# Fitting a nanobody to a glycine-rich loop and a mixed strand surface on a lipoprotein

This site on the target, a lipoprotein, posed an awkward chemical problem. Part of it was a glycine-rich loop, offering mostly backbone to grip. Next to it lay strands where hydrophobic side chains were interspersed with charged ones, so a binder had to cover greasy patches without stranding polar groups.

Target sequence: MKAPAFGIAVLISLAALAGCQSSSKPGPGGLAFSSSKAALPTMERVALAANSCWFKSGDSSFKPYRLAPELNSYSGRPRILVVPGNNPGGRPLLVVHAEGNPAKVEAFGPLMGNSLGNRIATDVRRWADGQSDCNAKG

Starting nanobody (VHH): QVQLQESGGGLVQAGGSLRLSCAASGSDISLYIVTWYRQAPGKQREWVATMPSTGELFYASSVEGRFTLSRDNAKNTVYLQMNSLKPEDTAVYYCNLVNLDKQYWGQGTQVTVSS

Folding the sequences together gives this model.
């Protein structure tokens, strides 16, 4: 019982090797770019589009979360927060803020570390550039 | 163009402390969003802490009160001070730098907390 059992064991081993976790892609870690406009108008566009496209649309990727815009420029740094839907007073999972004119836009937080972060980066850049569509058309 | 070097990992007993360093060359680290991630075997990469270029500090709830970010501009380095370490903090820790549509990742530094 050597050759057949050994051959089967090799197939099982090969199947196990083929089952390695190589499908999960990490996110970008963060996003930073310059907008063509000042911080407040840039973040107003981003906030409106995020509300529409991530939340009002019923996007399943954002169902666990809630949007908390903080566009009052008390520090000159308007921002939006994405927070846990069941704990909206908790720590933000995503911060998108901007400062200056032209604005430097930054996005960071735990959502930027996973594959949703790639979608967030594409959407935020598109909306900051003045587009309002919900699809990340390449 | 930008080079990162992480250091400061090692083996430590539970309750102990380590300080991780993320040293940059080729650009001013204060211009970057600096994020620490960690990854334990068989788990997805987990966000730990972020210092955006504006200098605000954000921490995962699992490490808040135990871990502290800081920056030394003269050494072009961001630090993660890790106190009160627990076995569940065992992971490879990665530094991520982001600015102007570019990102950089370090090679990782192993932190092992024995019980």
């Amino acid at each position: 019982m050597k050759a057949p059992a050994f051959g089967i064991a090799v197939l099982i081993s090969l199947a196990a090797l083929a089952g390695c976790q190589s499908s999960s892609k990490p996110g970008p870690g963060g996003l930073a770019f310059s907008s063509s406009k000042a911080a407040l108008p840039t973040m107003e566009r981003v906030a409106l589009a995020a509300n529409s496209c991530w939340f009002k649309s019923g996007d399943s990727s954002f169902k666990p979360y809630r949007l908390a815009p903080e566009l009052n420029s008390y520090s000159g740094r308007p921002r939006i927060l994405v927070v846990p839907g069941n704990n909206p007073g908790g720590r933000p999972l995503l911060v998108v803020h901007a400062e200056g004119n032209p604005a430097k836009v930054e996005a960071f937080g735990p959502l930027m570390g996973n594959s949703l972060g790639n979608r967030i980066a594409t959407d935020v850049r598109r909306w900051a550039d003045g587009q309002s569509d919900c699809n990340a058309k390449g | 163009q930008v080079q990162l070097q992480e250091s400061g990992g090692g083996l430590v007993q539970a309750g102990g402390s380590l300080r991780l360093s993320c040293a940059a060359s080729g650009s001013d680290i204060s211009l970057y969003i600096v994020t620490w991630y960690r990854q334990a075997p068989g788990k997805q990469r987990e966000w730990v802490a972020t210092m955006p270029s504006t200098g605000e500090l954000f921490y995962a709830s699992s490490v808040e009160g135990r871990f502290t970010l800081s920056r030394d501009n003269a050494k072009n380095t961001v630090y993660l001070q890790m106190n009160s370490l627990k076995p569940e903090d065992t992971a490879v820790y990665y530094c991520n730098l982001v600015n102007l549509d570019k990102q950089y990742w370090g090679q990782g530094t192993q932190v092992t907390v024995s019980s």

Residues are numbered sequentially along each chain, with no antibody numbering scheme. All structures and outcomes here came from computation, not from measurements of binding. Each mutant was built on the running best and compared with it.

## 1. D101E

The binder's Asp101, in CDR3, made a backbone-to-backbone hydrogen bond with target Ala32 and a salt bridge with target Arg125. Lengthening it to glutamate put the mutant far behind in the prediction, and the starting design remained the running best.

Glu101 kept both interactions, but the pose shifted. Possibly, with the backbone pinned to Ala32, the extra methylene could be accommodated only by moving the nanobody. Conserving the charge was not enough.

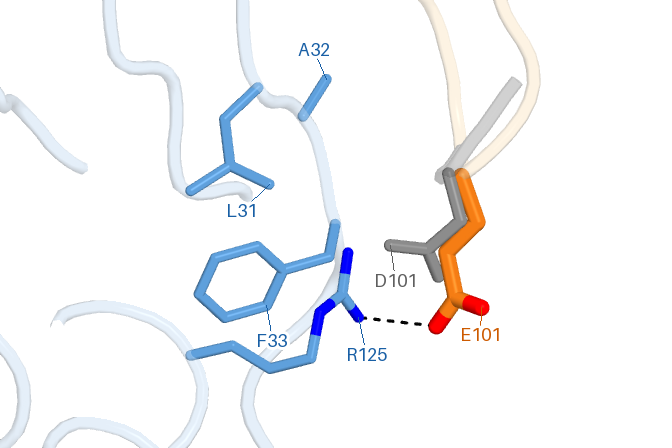
D101E beside target Leu31, Ala32, Phe33 and Arg125, with the old side chain in gray, the new one in orange and target residues in blue. The close-ups each come from a single predicted structure, whose polar contacts are dashed; a bond that most other predictions lack is treated as absent in the text.

## 2. V98A

Val98, also in the binder's CDR3, rested against target Gly30 and Leu31. With alanine there, the modelled interface improved, and V98A was carried forward.

Ala98 still touched both residues. Binder Asn96 now lay against target Gly29 and hydrogen-bonded to the backbone of Pro28, while binder Ile33 reached target Ala32. In exchange, binder Glu56 lost its salt bridge to target Arg79, and binder Thr54 and Phe58 lost touch with target His97 and Val95, respectively. The smaller side chain probably let CDR3 settle closer to the glycine-rich loop.

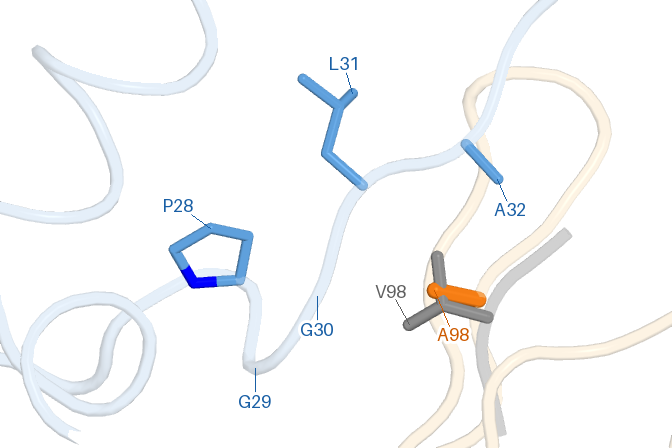
V98A with the target stretch from Pro28 to Ala32.

## 3. T54Q

In CDR2, binder Thr54 leaned on target Arg77. The glutamine mutant was superior by the score and became the running best.

Gln54 contacted target Glu99 instead, and binder Asn99 gave up a contact with target Ala32. A longer, neutral polar side chain may suit this charged patch, although no new hydrogen bond appeared to account for the gain.

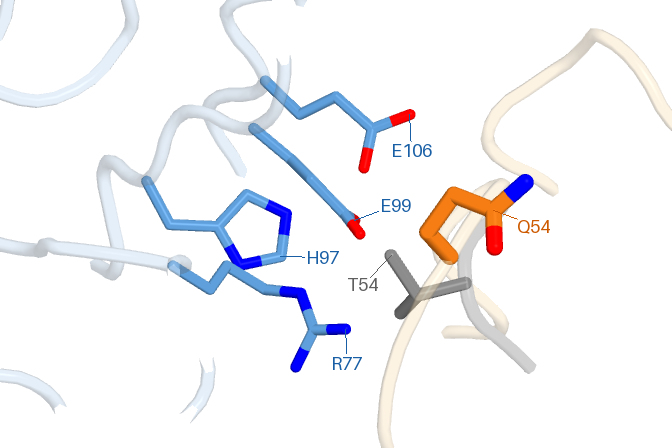
T54Q among target Arg77, His97, Glu99 and Glu106.

## 4. F58Y

The binder's Phe58, in CDR2, lay against target Phe108 and was again within reach of Val95. Adding a hydroxyl to its ring left the prediction essentially unchanged, so phenylalanine stayed.

Tyr58 preserved that packing and hydrogen-bonded to target Arg79. An exposed hydrogen bond often does little more than repay the cost of displacing water, which may be why this one brought no advantage.

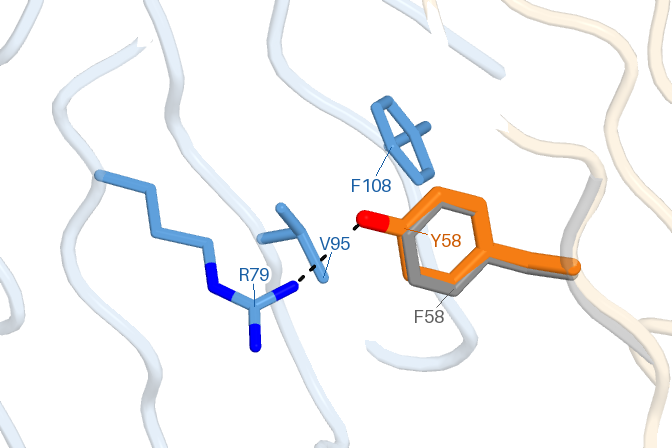
F58Y near target Arg79, Val95 and Phe108.

## 5. I33V

Ile33, in the binder's CDR1, touched target Ala32, Glu106 and Phe108. Trimming it to valine was favored by the calculation, and the mutation joined V98A and T54Q in the running best.

Val33 held on to Glu106 and Phe108 but no longer reached Ala32. A lost contact does not explain an improvement by itself. Perhaps isoleucine was a little crowded, and valine supplied the same branched hydrophobic shape with a better fit.

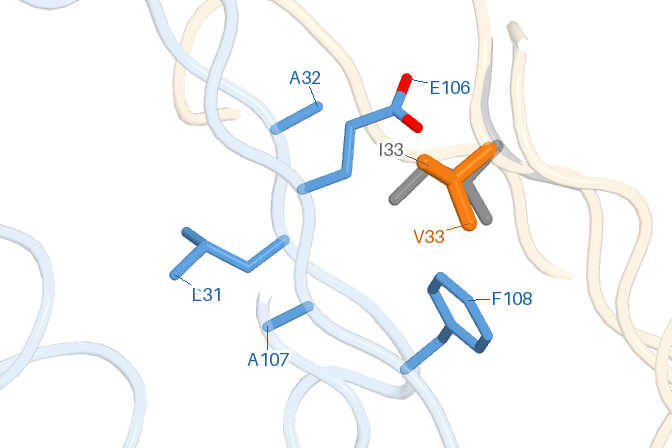
I33V with target Leu31, Ala32, Glu106, Ala107 and Phe108.

## 6. L31V

Binder Leu31, in CDR1, used its backbone to hydrogen-bond with target Lys104. Valine in its place scored about level, and leucine was retained.

The hydrogen bond survived. Since it came from the main chain, shortening the side chain presumably cost little.

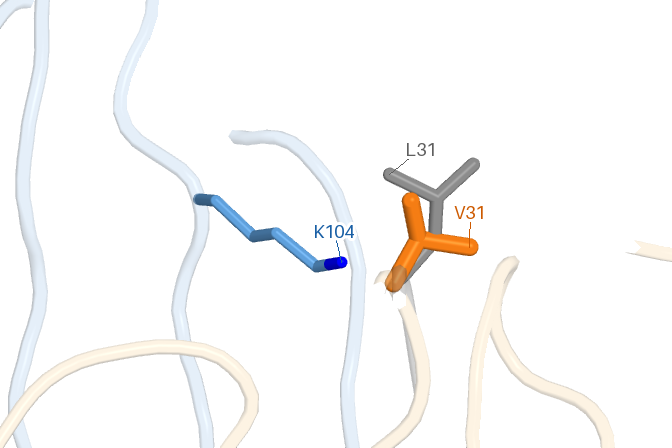
L31V next to target Lys104.

## 7. F58K

In the running best, the ring of binder Phe58 sat against target Phe108. Replacing it with lysine was predicted to impair binding severely, and the mutation was dropped.

The mutant could not be placed reliably on the target, so its contacts were unknown. Lysine removed the ring that phenylalanine and tyrosine shared and introduced a positive charge near target Arg79. Either could have been responsible.

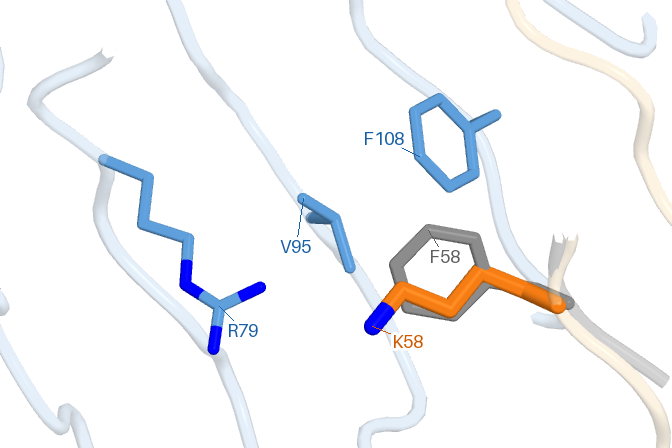
F58K alongside target Arg79, Val95 and Phe108.

## 8. L31F

Binder Leu31, with its backbone hydrogen bond to target Lys104, was next enlarged to phenylalanine. The calculation showed no real preference, and the running best stood.

Phe31 made the same bond and added nothing. With smaller and larger hydrophobic residues both tolerated, this side chain seemed to contribute little to the interface.

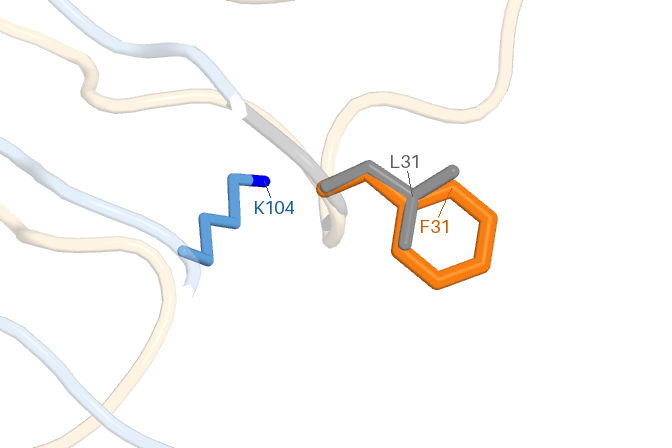
L31F next to target Lys104.

## 9. T50H

Thr50, in the binder's CDR2, nestled against target Phe108. The histidine mutant was markedly inferior by the score and was set aside.

No trustworthy binding pose emerged. An imidazole ring is considerably larger than threonine's side chain, and there may have been no room for it against the target strand.

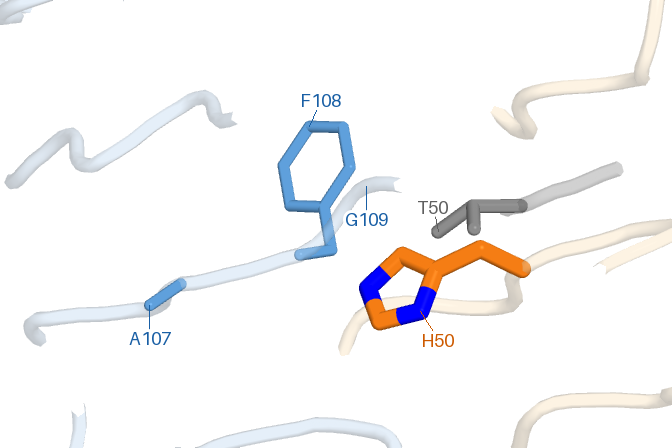
T50H facing target Ala107, Phe108 and Gly109.

## 10. P52L

The binder's Pro52, in CDR2, contacted target His97 and Phe108. On mutation to leucine the modelled interface deteriorated sharply, so proline stayed.

Leu52 kept those contacts and added target Glu106. Binder Tyr37 and Ser53 gained hydrogen bonds to the target's Gly113 backbone and Lys104, respectively, and binder Glu56 formed a salt bridge with target Arg77. However, binder Leu31 lost its bond to target Lys104, Val33 left target Phe108, and Gln54 left target Glu99. The compact, rigid proline probably supported an arrangement of CDR1 and CDR2 that the new contacts could not make up for.

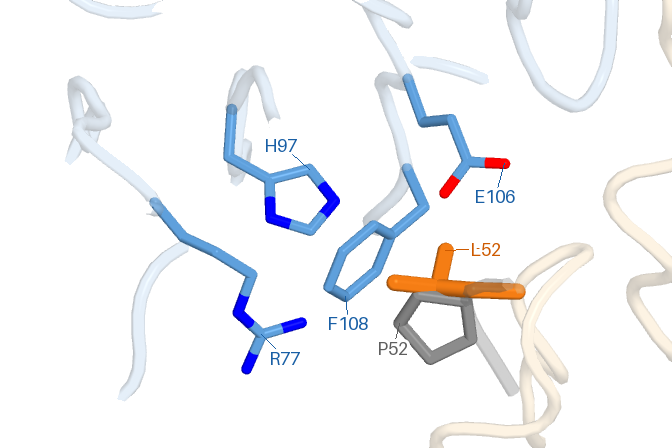
P52L amid target Arg77, His97, Glu106 and Phe108.

## 11. N96D

Asn96, in the binder's CDR3, hydrogen-bonded to the backbone of target Pro28 and lay against Gly29. Aspartate, almost identical in shape, was strongly disfavored by the calculation and was not kept.

The prediction left the binding mode uncertain, but the chemistry suggested a cause. Proline has no backbone NH, so asparagine was presumably donating to its carbonyl. Aspartate would lack that donor and point a negative charge at the oxygen.

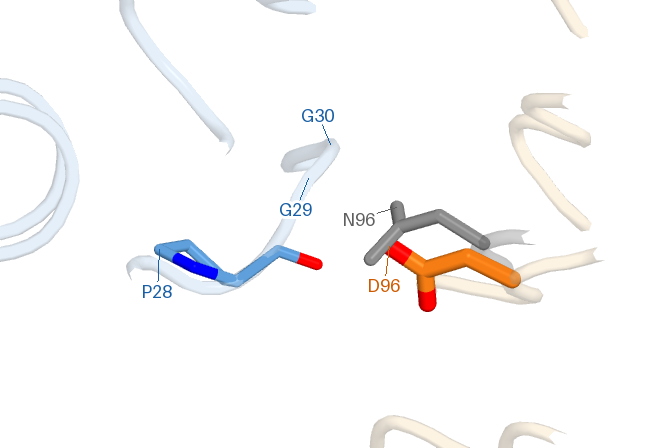
N96D beside target Pro28, Gly29 and Gly30.

## 12. A98E

Binder Ala98, in CDR3, touched target Gly30 and Leu31. Glutamate at this position came out far behind in the prediction, leaving alanine in place.

There was no dependable pose to inspect. Given that alanine had already beaten valine, the space was probably tight, and glutamate would also have pushed a charge against backbone and a leucine.

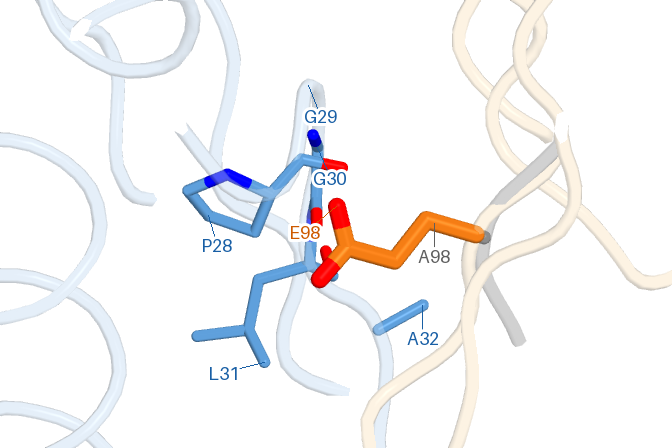
A98E laid onto the earlier design's pose, with target Pro28 through Ala32.

## 13. T50I

Binder Thr50, the CDR2 neighbor of target Phe108, was changed to isoleucine. This was predicted to impair binding greatly, and the running best was unchanged.

The modelling did not settle on a convincing complex. Isoleucine is beta-branched like threonine and might seem a natural partner for phenylalanine, but it is larger and has no hydroxyl. As with histidine, crowding was plausible, though the lost hydroxyl could also have mattered.

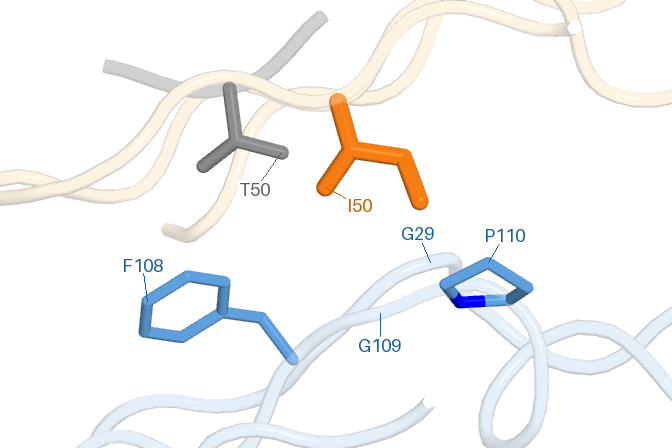
T50I with target Gly29, Phe108, Gly109 and Pro110.

## 14. T50Y

Tyrosine was then substituted for binder Thr50, opposite the ring of target Phe108. The mutant was heavily disfavored by the calculation, and threonine remained.

Again, the nanobody could not be positioned with confidence. The replacements tried here differed in polarity and aromaticity, yet all were bigger than threonine, making limited space the simplest inference.

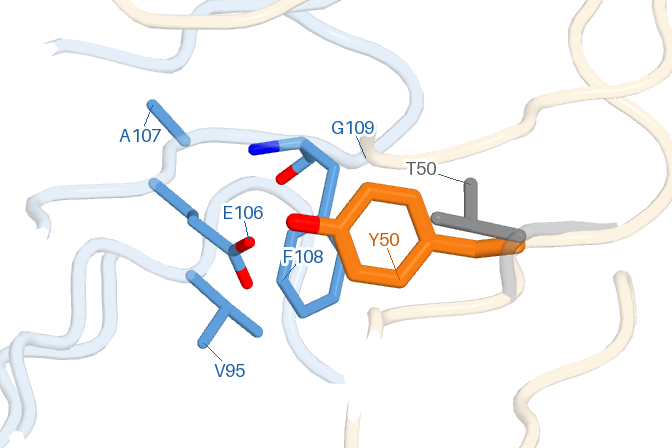
T50Y laid onto the earlier design's pose, with target Val95 and Glu106 through Gly109.

## 15. G55S

Gly55, in the binder's CDR2, only grazed target Arg77. Serine there proved far inferior by the score and was discarded.

No reliable pose resulted, and so faint a contact could not explain the loss. Glycine can adopt backbone angles that strain other residues, so it may have been needed for the CDR2 turn.

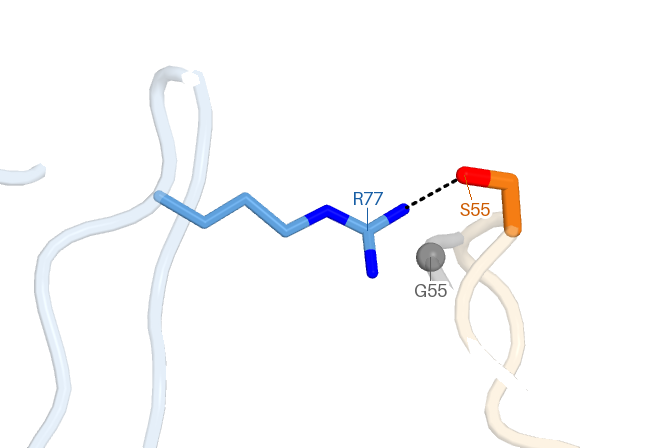
G55S near target Arg77.

## The best design and what this target wants

The overall best carried I33V, T54Q and V98A. It came out far ahead of the starting design in the prediction, and its interface was modelled with confidence.

Final sequence: QVQLQESGGGLVQAGGSLRLSCAASGSDISLYVVTWYRQAPGKQREWVATMPSQGELFYASSVEGRFTLSRDNAKNTVYLQMNSLKPEDTAVYYCNLANLDKQYWGQGTQVTVSS

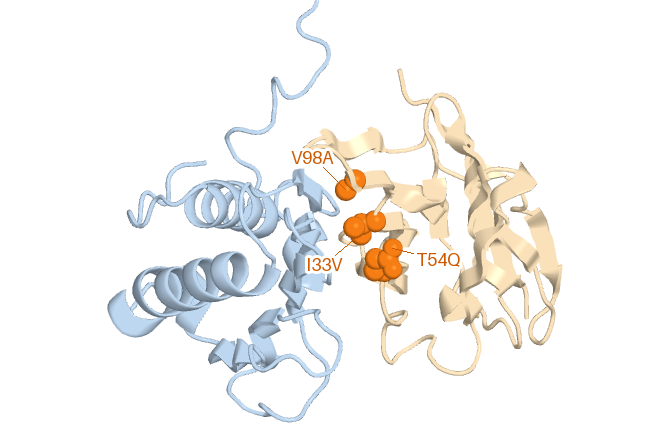
The whole final complex, with the target in pale blue, the binder in pale orange and the side chains that differ from the start as orange spheres.

Along the target's Pro28 to Ala32 stretch, the predictions favored a close fit to the backbone. That meant a hydrogen-bond donor at binder position 96, a small alanine at 98, and a short acid at 101 to pair with target Arg125. Binder Leu100 and Asp101 bonded to Ala32 through their main chains. Binder Tyr37, Gln103 and Trp105 also met this stretch, while Trp47 covered target Gly109 and Pro110 and Glu64 paired with target Arg91, though none of these was varied.

Around target Phe108, the predictions favored compact binder residues (Val33, Thr50 and Pro52) together with an aromatic ring at 58. Near the charged strand residues, they preferred glutamine to threonine at binder position 54 and glycine to serine at 55. Binder Ser53 and Asn99, both untested, hydrogen-bonded to target Glu106 and Lys104, respectively. Binder position 31 accepted each hydrophobic side chain tried.

The calculations argued against extra bulk at binder positions 50, 52 and 98, an acid at 96 or 98, a longer acid at 101, and lysine at 58. Overall, they favored a snug fit over simply adding contacts.